The target was a lysozyme inhibitor LprI family protein from Acinetobacter baumannii, possibly just one domain of it.

Target sequence: MNECYKKEVQKSDKKIMQVYTNYKNTLSANEQKNLLEVQRSWISYKMKQCNFEVASYGTIAGQLHAQCMINMNNRRINELKYMQDCGLESSSNFCMNYRPA

Starting binder sequence: MLTREEIKERIEDLGMKIFDAVEDANDENYEKLAAIFSFAFANFLVLTEEQVEELEDMVDELE

Structure prediction before any mutation:
């Protein structure tokens, strides 16, 4: 098994933790609580989705599982950054209703 | 003895505990928490109940 993927997963996890924390810190206490609940649901989804994607390859599809985890993290990182950028605008938050594909 | 599904649920709970803990973590503890998170989720299919308890204890000490 290629050990490089384990280091790449850890780097990716550190990144999403940083991005999540940066966004959380721009929010009110009530919004922070709500974001934590959303993030909990996302973690559960990621774990189940990546488990589903590798199920046909057996229980030890380490590199494929790592790739799934990194891809899911990258998508969530983009979402969190988008939401933070939208919240920095002083005049309108209509961008929350629009999400790039 | 916990089922595999119950162990997976505890790993999810551990992941959220880590996300909560990293906000107040210094640089050293941030690195340790991230390493625990990555290890737990890379091995979630095979971790035993005892291993999960060890990871939970490590996180508790870093909070």
């Amino acid at each position: 098994m290629n050990e490089c993927y384990k280091k790449e997963v850890q780097k990716s996890d550190k990144k999403i933790m940083q991005v999540y924390t940066n966004y959380k810190n721009t929010l009110s206490a009530n919004e922070q609580k709500n974001l934590l609940e959303v993030q909990r649901s996302w973690i559960s989804y990621k774990m189940k989705q990546c488990n589903f994607e590798v199920a046909s390859y057996g229980t030890i599809a380490g590199q494929l599982h790592a790739q799934c985890m990194i891809n899911m993290n990258n998508r969530r990182i983009n979402e969190l950054k988008y939401m933070q950028d939208c919240g920095l605008e002083s005049s309108s938050n209509f961008c929350m209703n629009y999400r790039p594909a | 003895m916990l089922t595999r599904e119950e162990i997976k649920e505890r790993i999810e709970d551990l992941g959220m505990k880590i996300f909560d803990a990293v906000e107040d973590a210094n640089d050293e503890n941030y690195e340790k928490l991230a390493a625990i998170f990555s290890f737990a989720f890379a091995n979630f299919l095979v971790l035993t109940e005892e291993q999960v308890e060890e990871l939970e204890d490590m996180v508790d000490e870093l909070e």

The structures and binding changes described here are a computational model's predictions, and none was observed experimentally.

The first variant carried F44M, in the loop after the binder's second helix, where F44 rested against target M47. Compared with the starting design, predicted binding was worse. The variant could not be placed reliably on the target, so its contacts were unknown. Methionine is hydrophobic but flexible, and may have made a less well-defined partner for M47. The starting design remained the current lead.

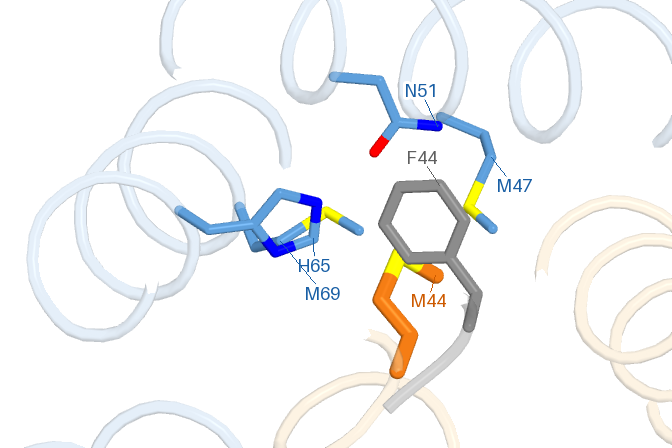
F44M beside target M47, N51, H65 and M69, with the old side chain gray, the new one orange and target residues blue. The close-ups each come from a single predicted structure, whose polar contacts are dashed; the text counts only contacts that most of the models share.

A34F enlarged a residue in the binder's second helix that lay against target K14. This binder was predicted to underperform the current lead by a wide margin, and no dependable complex emerged. A rigid, nonpolar ring may have been hard to accommodate beside the charged K14.

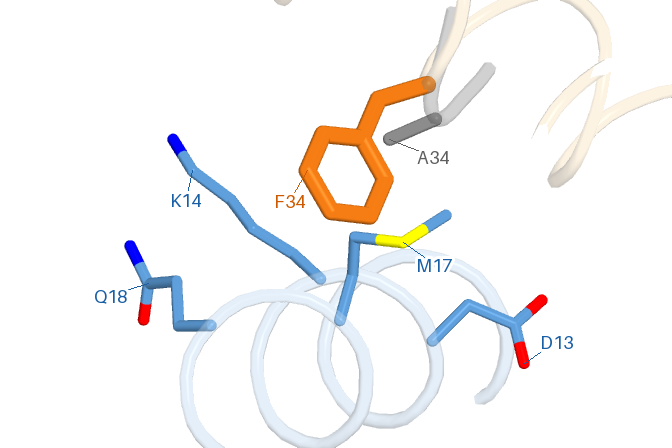
A34F with target D13, K14, M17 and Q18.

F19Y and A35G came together. In the binder's first helix, F19 sat among target M17, Y20, Q39 and I43, while A35, in the second, only grazed target Q10. Set against the current lead, the variant was a far stronger predicted binder, and both substitutions were carried forward. Y19 kept the ring's contacts and added a hydrogen bond to Q39, and G35 still just brushed Q10. Binder Y30 lost a hydrogen bond to the backbone of target K14. The new hydroxyl was a plausible cause of the gain, though this variant could not separate the two substitutions.

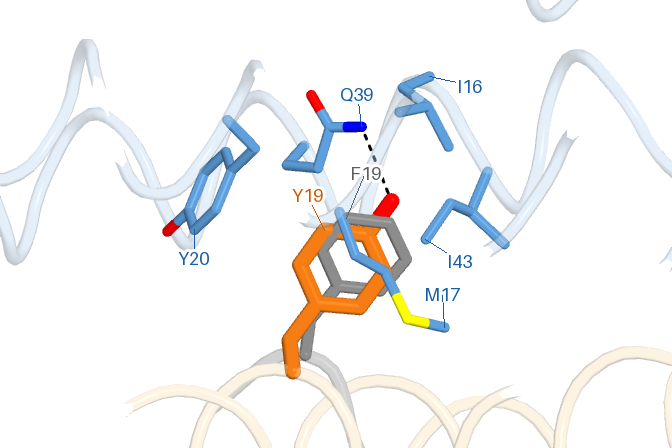
F19Y with target I16, M17, Y20, Q39 and I43.

Y19F removed the hydroxyl bonded to target Q39, leaving binder G35 in place. Under this substitution, the modelled interface became much weaker. F19 touched the same residues without the hydrogen bond. Binder Y30 regained its bond to the target backbone, and binder F41 and F44 reached target M69 and N51, but these did not compensate. This isolated the tyrosine as important, probably because it offered a polar tip as well as a ring. The lead kept Y19.

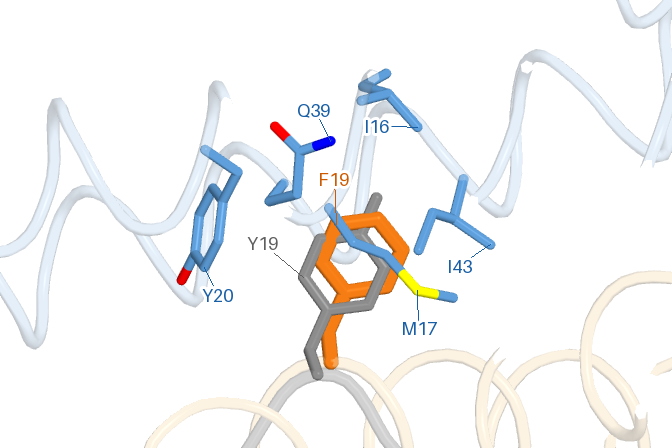
Y19F with target I16, M17, Y20, Q39 and I43.

F37Q replaced a ring in the binder's second helix that pressed against target D13, M17 and I43. Versus the current lead, the variant was predicted to be the weaker binder. Q37 only skimmed D13 and M17 and no longer reached I43. Binder M16 also lost target L36, although binder F44 picked up target N51. A slimmer, polar side chain probably covered the hydrophobic M17 and I43 poorly.

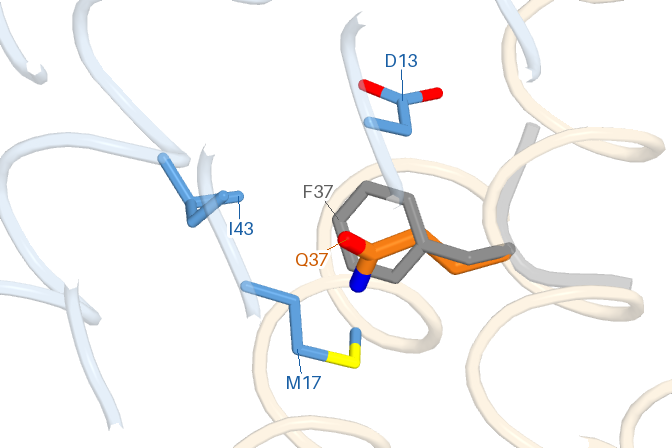
F37Q with target D13, M17 and I43.

D13E lengthened the acidic residue in the binder's first helix that formed a salt bridge with target R40. The variant's predicted engagement with the target faded sharply. E13 still made the salt bridge, and again binder M16 lost target L36 while binder F44 gained target N51. These small changes did not explain so large a drop, but preserving the charge was evidently not enough.

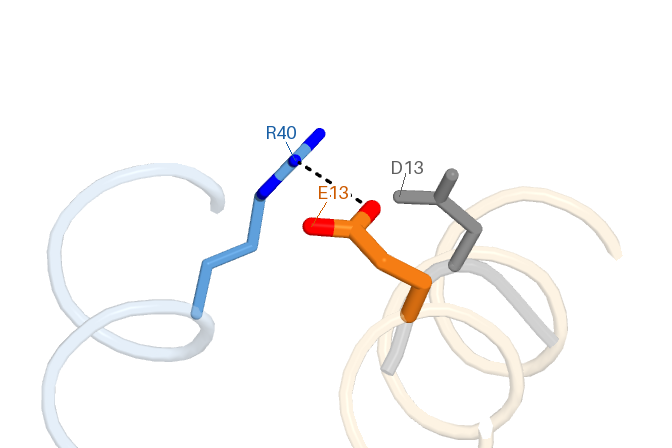
D13E with target R40.

A34K put a long, positively charged side chain where binder A34 touched target K14. Against the current lead, predicted binding was better, and the variant became the new lead. K34 lay along target K14 and M17 and hydrogen-bonded to target Q18. Unlike the phenylalanine tried here, lysine could presumably bend along this surface and bring a polar tip to Q18.

The binder also shifted on the target, so the gain may not have been purely local. Binder E12 gained a salt bridge with target K48, binder D20 took over from binder D13 as the partner of target R40, and binder M16 left target L36 and I43 for target S44.

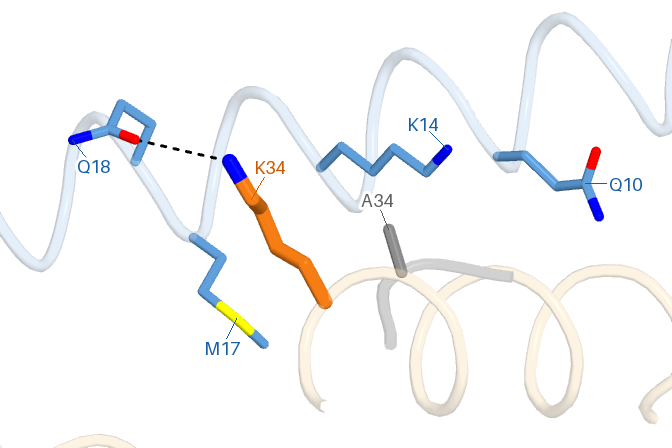
A34K with target Q10, K14, M17 and Q18.

E12A and K34A trimmed a side chain on each binder helix. E12 had a hydrogen bond to target S44 and a salt bridge with target K48, and K34 touched target K14, M17 and Q18. The binder with both substitutions fell far short of the current lead in the prediction, and its position on the target was uncertain. Alanine could make none of those polar bonds, but the loss could not be assigned to either substitution alone.

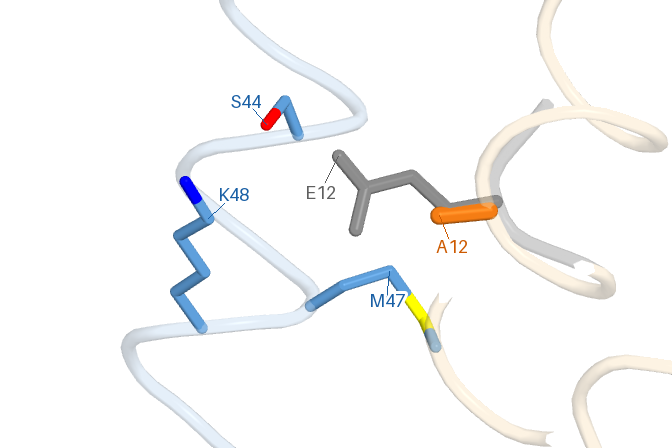
E12A with target S44, M47 and K48.

Y19F was next made in the shifted binder, where Y19 still sat among target M17, Y20, Q39 and I43 but showed no hydrogen bond to Q39. Set against the current lead, the variant was a much weaker predicted binder. F19 kept the same neighbours, and binder F41 gained target K46. The contacts did not account for the drop, which suggested that the tyrosine's value went beyond one hydrogen bond.

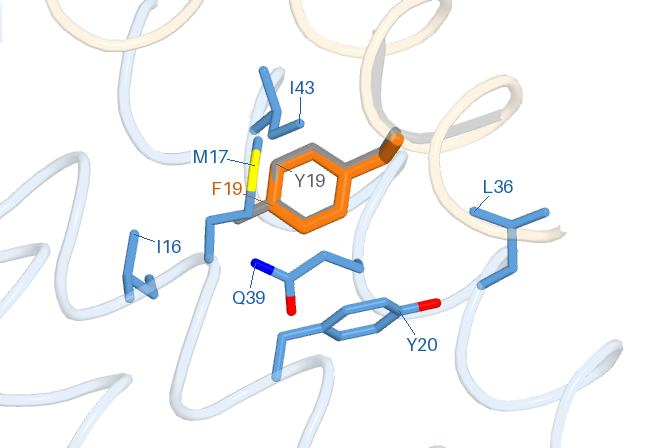
Y19F with target I16, M17, Y20, L36, Q39 and I43.

E12A alone removed the binder carboxylate that engaged target S44 and K48. Under this substitution, the interface was predicted to become far weaker, and no trustworthy arrangement of the two proteins was found. Losing E12 was therefore enough for a large setback even with binder K34 present. The glutamate probably helped anchor the first helix by pairing with a hydroxyl and a positive charge at once.

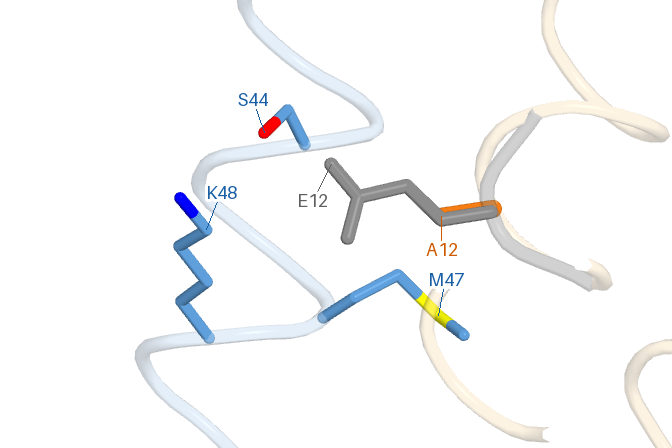
E12A with target S44, M47 and K48.

F44L altered the binder loop residue that now touched target M47 and H65. Versus the current lead, the variant was predicted to be the stronger binder, and it took over as lead. L44 touched only M47. Binder L45 also lost H65, while binder K8 gained a hydrogen bond to target N51. A compact, branched side chain may have let this end of the binder settle better. The earlier methionine, though tried in a different background, suggested that hydrophobicity alone was insufficient.

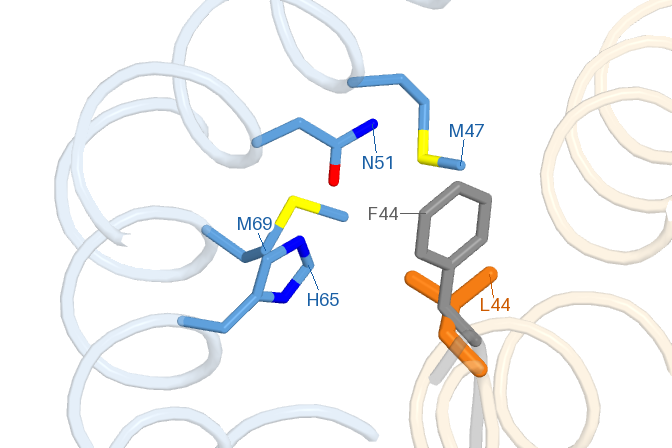
F44L with target M47, N51, H65 and M69.

E23D shortened a residue in the binder's first helix that hydrogen-bonded to target Y20, shared a backbone hydrogen bond with target K24 and touched target L36. Predicted engagement with the target remained about steady. D23 gave up those interactions but lay against K24 and formed a salt bridge with it, apparently an even trade. The current lead kept E23.

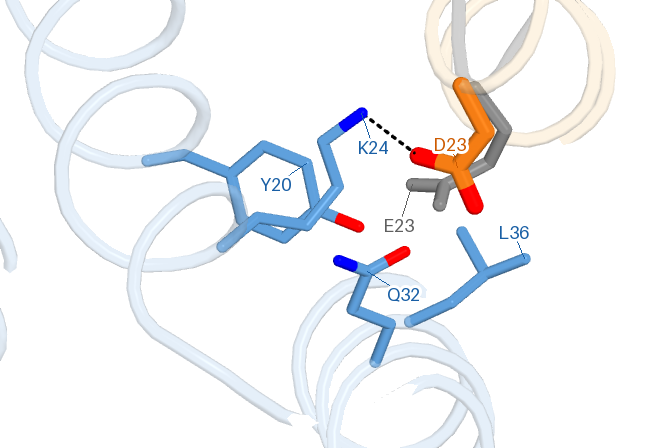
E23D with target Y20, K24, Q32 and L36.

E12A and Y19F were then combined. Binder E12 engaged target S44, M47 and K48, and binder Y19 sat among target M17, Y20, Q39 and I43. Against the current lead, predicted binding was worse. A12 retained only M47, while F19 kept the tyrosine's neighbours. Binder M16 and F41 gained target I43 and K46, and binder E23 lost its backbone bond with target K24. Either substitution could have contributed, since each had been unfavorable alone in an earlier lead.

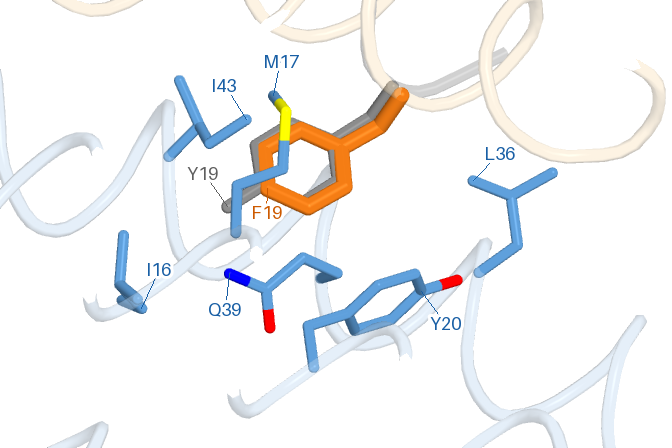
Y19F with target I16, M17, Y20, L36, Q39 and I43.

Another variant paired E12A with F41M, again removing the binder's bonds to target S44 and K48. F41, in the binder's second helix, lay against target I43, M47 and M69. This binder was predicted to underperform the current lead. A12 touched only M47, and M41 kept M47 and M69 but exchanged I43 for target D13. Binder K8 and L45 added contacts with target N51 and H65. The missing glutamate might have explained the decline by itself, so the effect of F41M remained unresolved.

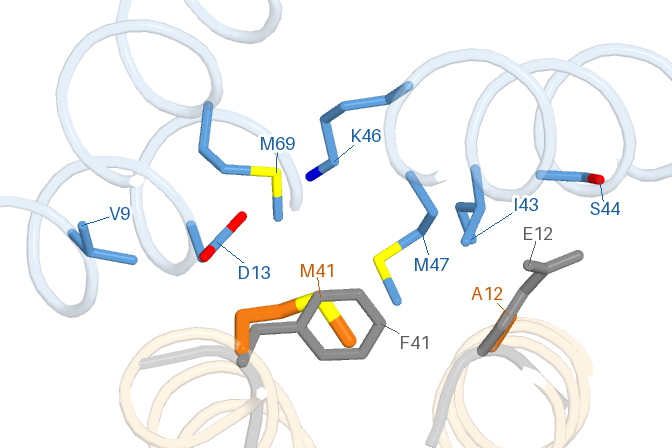
F41M and E12A with target V9, D13, I43, S44, K46, M47 and M69.

S38N enlarged a small residue in the binder's second helix that fitted against target Q10 and K14. Set against the current lead, the variant was a far weaker predicted binder, with no reliable placement on the target. Asparagine is also polar, so its extra bulk where the helices came close was a plausible cause.

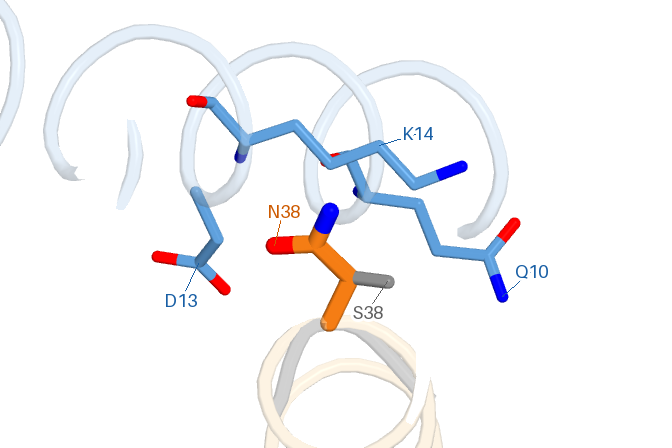
S38N, overlaid on the current lead's pose, with target Q10, D13 and K14.

A42F introduced a ring one turn further along the same helix, where binder A42 nestled against target K6, V9 and Q10. Under this substitution, the modelled interface became much weaker, and the structure of the complex was left in doubt. There was probably room for a methyl group here but not for a phenyl ring.

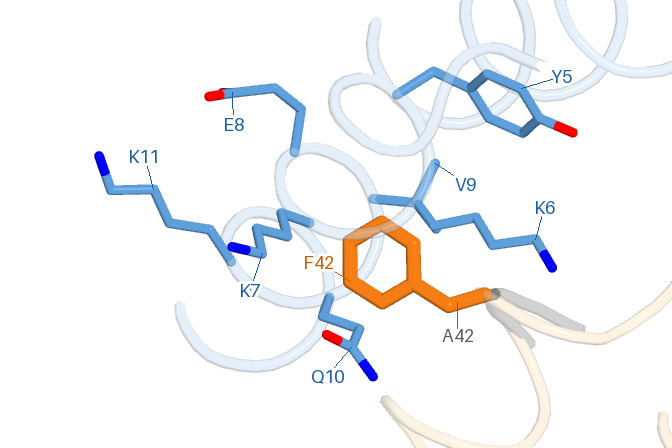
A42F, overlaid on the current lead's pose, with target residues including K6, V9 and Q10.

Y19F was tried on its own in the binder carrying L44, where Y19 still touched target M17, Y20, Q39 and I43. Versus the current lead, the variant was predicted to be the weaker binder. F19 kept those contacts, and binder V22 and F41 gained target M17 and K46. However, binder E23 and K34 lost their hydrogen bonds with target K24 and Q18, and binder A42 lost target K6. The hydroxyl may have influenced how the whole binder sat.

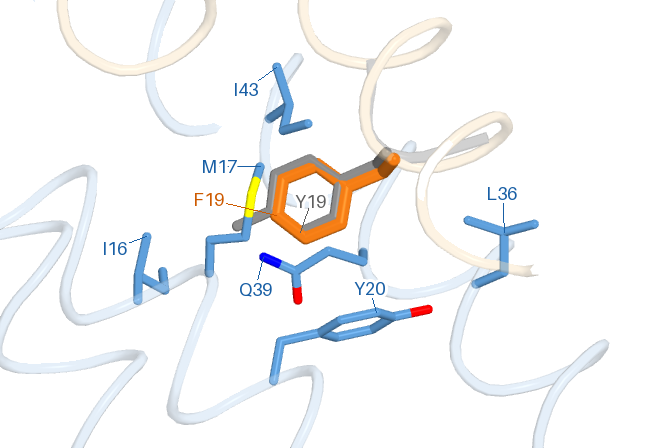
Y19F with target I16, M17, Y20, L36, Q39 and I43.

V46E placed a negative charge in the binder loop, where V46 made only glancing contact with target K6. The variant's predicted engagement with the target fell steeply, and no credible binding arrangement was obtained. A nearby lysine might have seemed a good partner for glutamate, and the valine's slight contact did not explain the result. The substitution may instead have disturbed the binder's own loop.

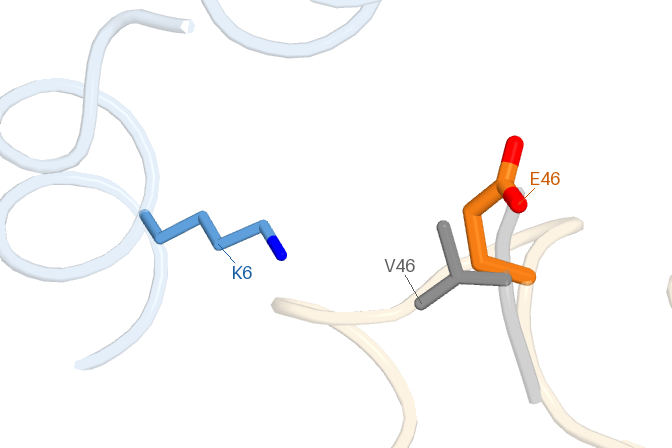
V46E, overlaid on the current lead's pose, with target K6.

K34A removed the binder side chain that ran along target K14 and M17 to bond with target Q18. Against the current lead, predicted binding was far worse. A34 touched only K14. Binder K8 lost its hydrogen bond to target N51, E12 its salt bridge with target K48, and M16 its contact with target S44. New polar bonds from binder Y19, E23 and Y30 to target Q39, K24 and the Q18 backbone did not make up the difference. The lysine probably supported the binder's overall seating as well as its own contacts.

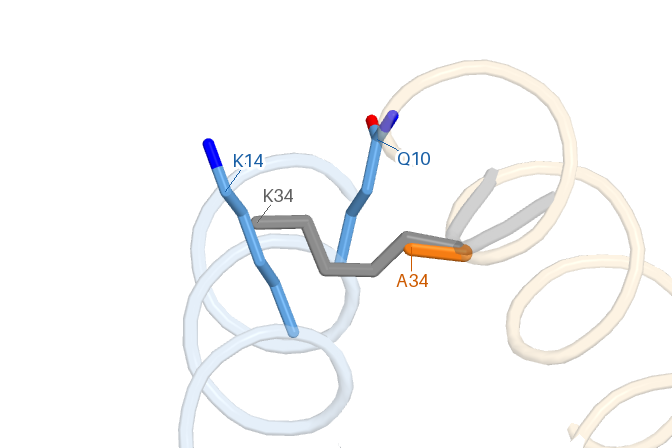
K34A with target Q10 and K14, the previous binder being overlaid on the new pose.

The best design overall carried F19Y, A34K, A35G and F44L. It was predicted to bind far better than the starting design, and its interface was modelled with confidence.

Final binder sequence: MLTREEIKERIEDLGMKIYDAVEDANDENYEKLKGIFSFAFANLLVLTEEQVEELEDMVDELE

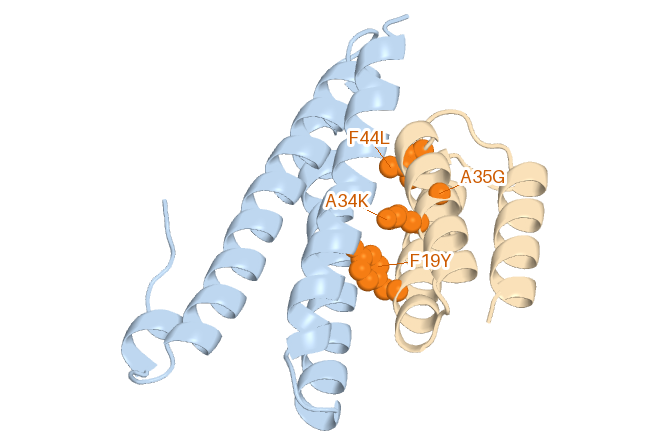
The whole final complex, with the target pale blue, the binder pale orange and the side chains that differ from the start as orange spheres.

The predictions favored a binder that covered the target's hydrophobic M17, I43 and M47 and made polar bonds around them. At binder position 19, tyrosine beat phenylalanine in every background tested, with or without a visible hydrogen bond to target Q39. Position 34 favored lysine, which reached across target K14 and M17 to Q18, over alanine or phenylalanine. Position 12 favored glutamate, facing target S44 and K48. Among the binder's hydrophobic residues, F37 did better than glutamine beside target M17, and leucine was the preferred partner for target M47 at position 44. Binder F41 also covered the hydrophobic surface, but neither its contribution nor that of G35 was isolated. Position 23 accepted either acidic residue.

The predictions argued against enlarging binder S38 or A42, where the second helix ran close to target Q10, and against stripping the polar ends from binder positions 12, 19 and 34. They also disfavored glutamate at binder position 46 and, in the earlier pose, at position 13, even though a positively charged target residue lay near each.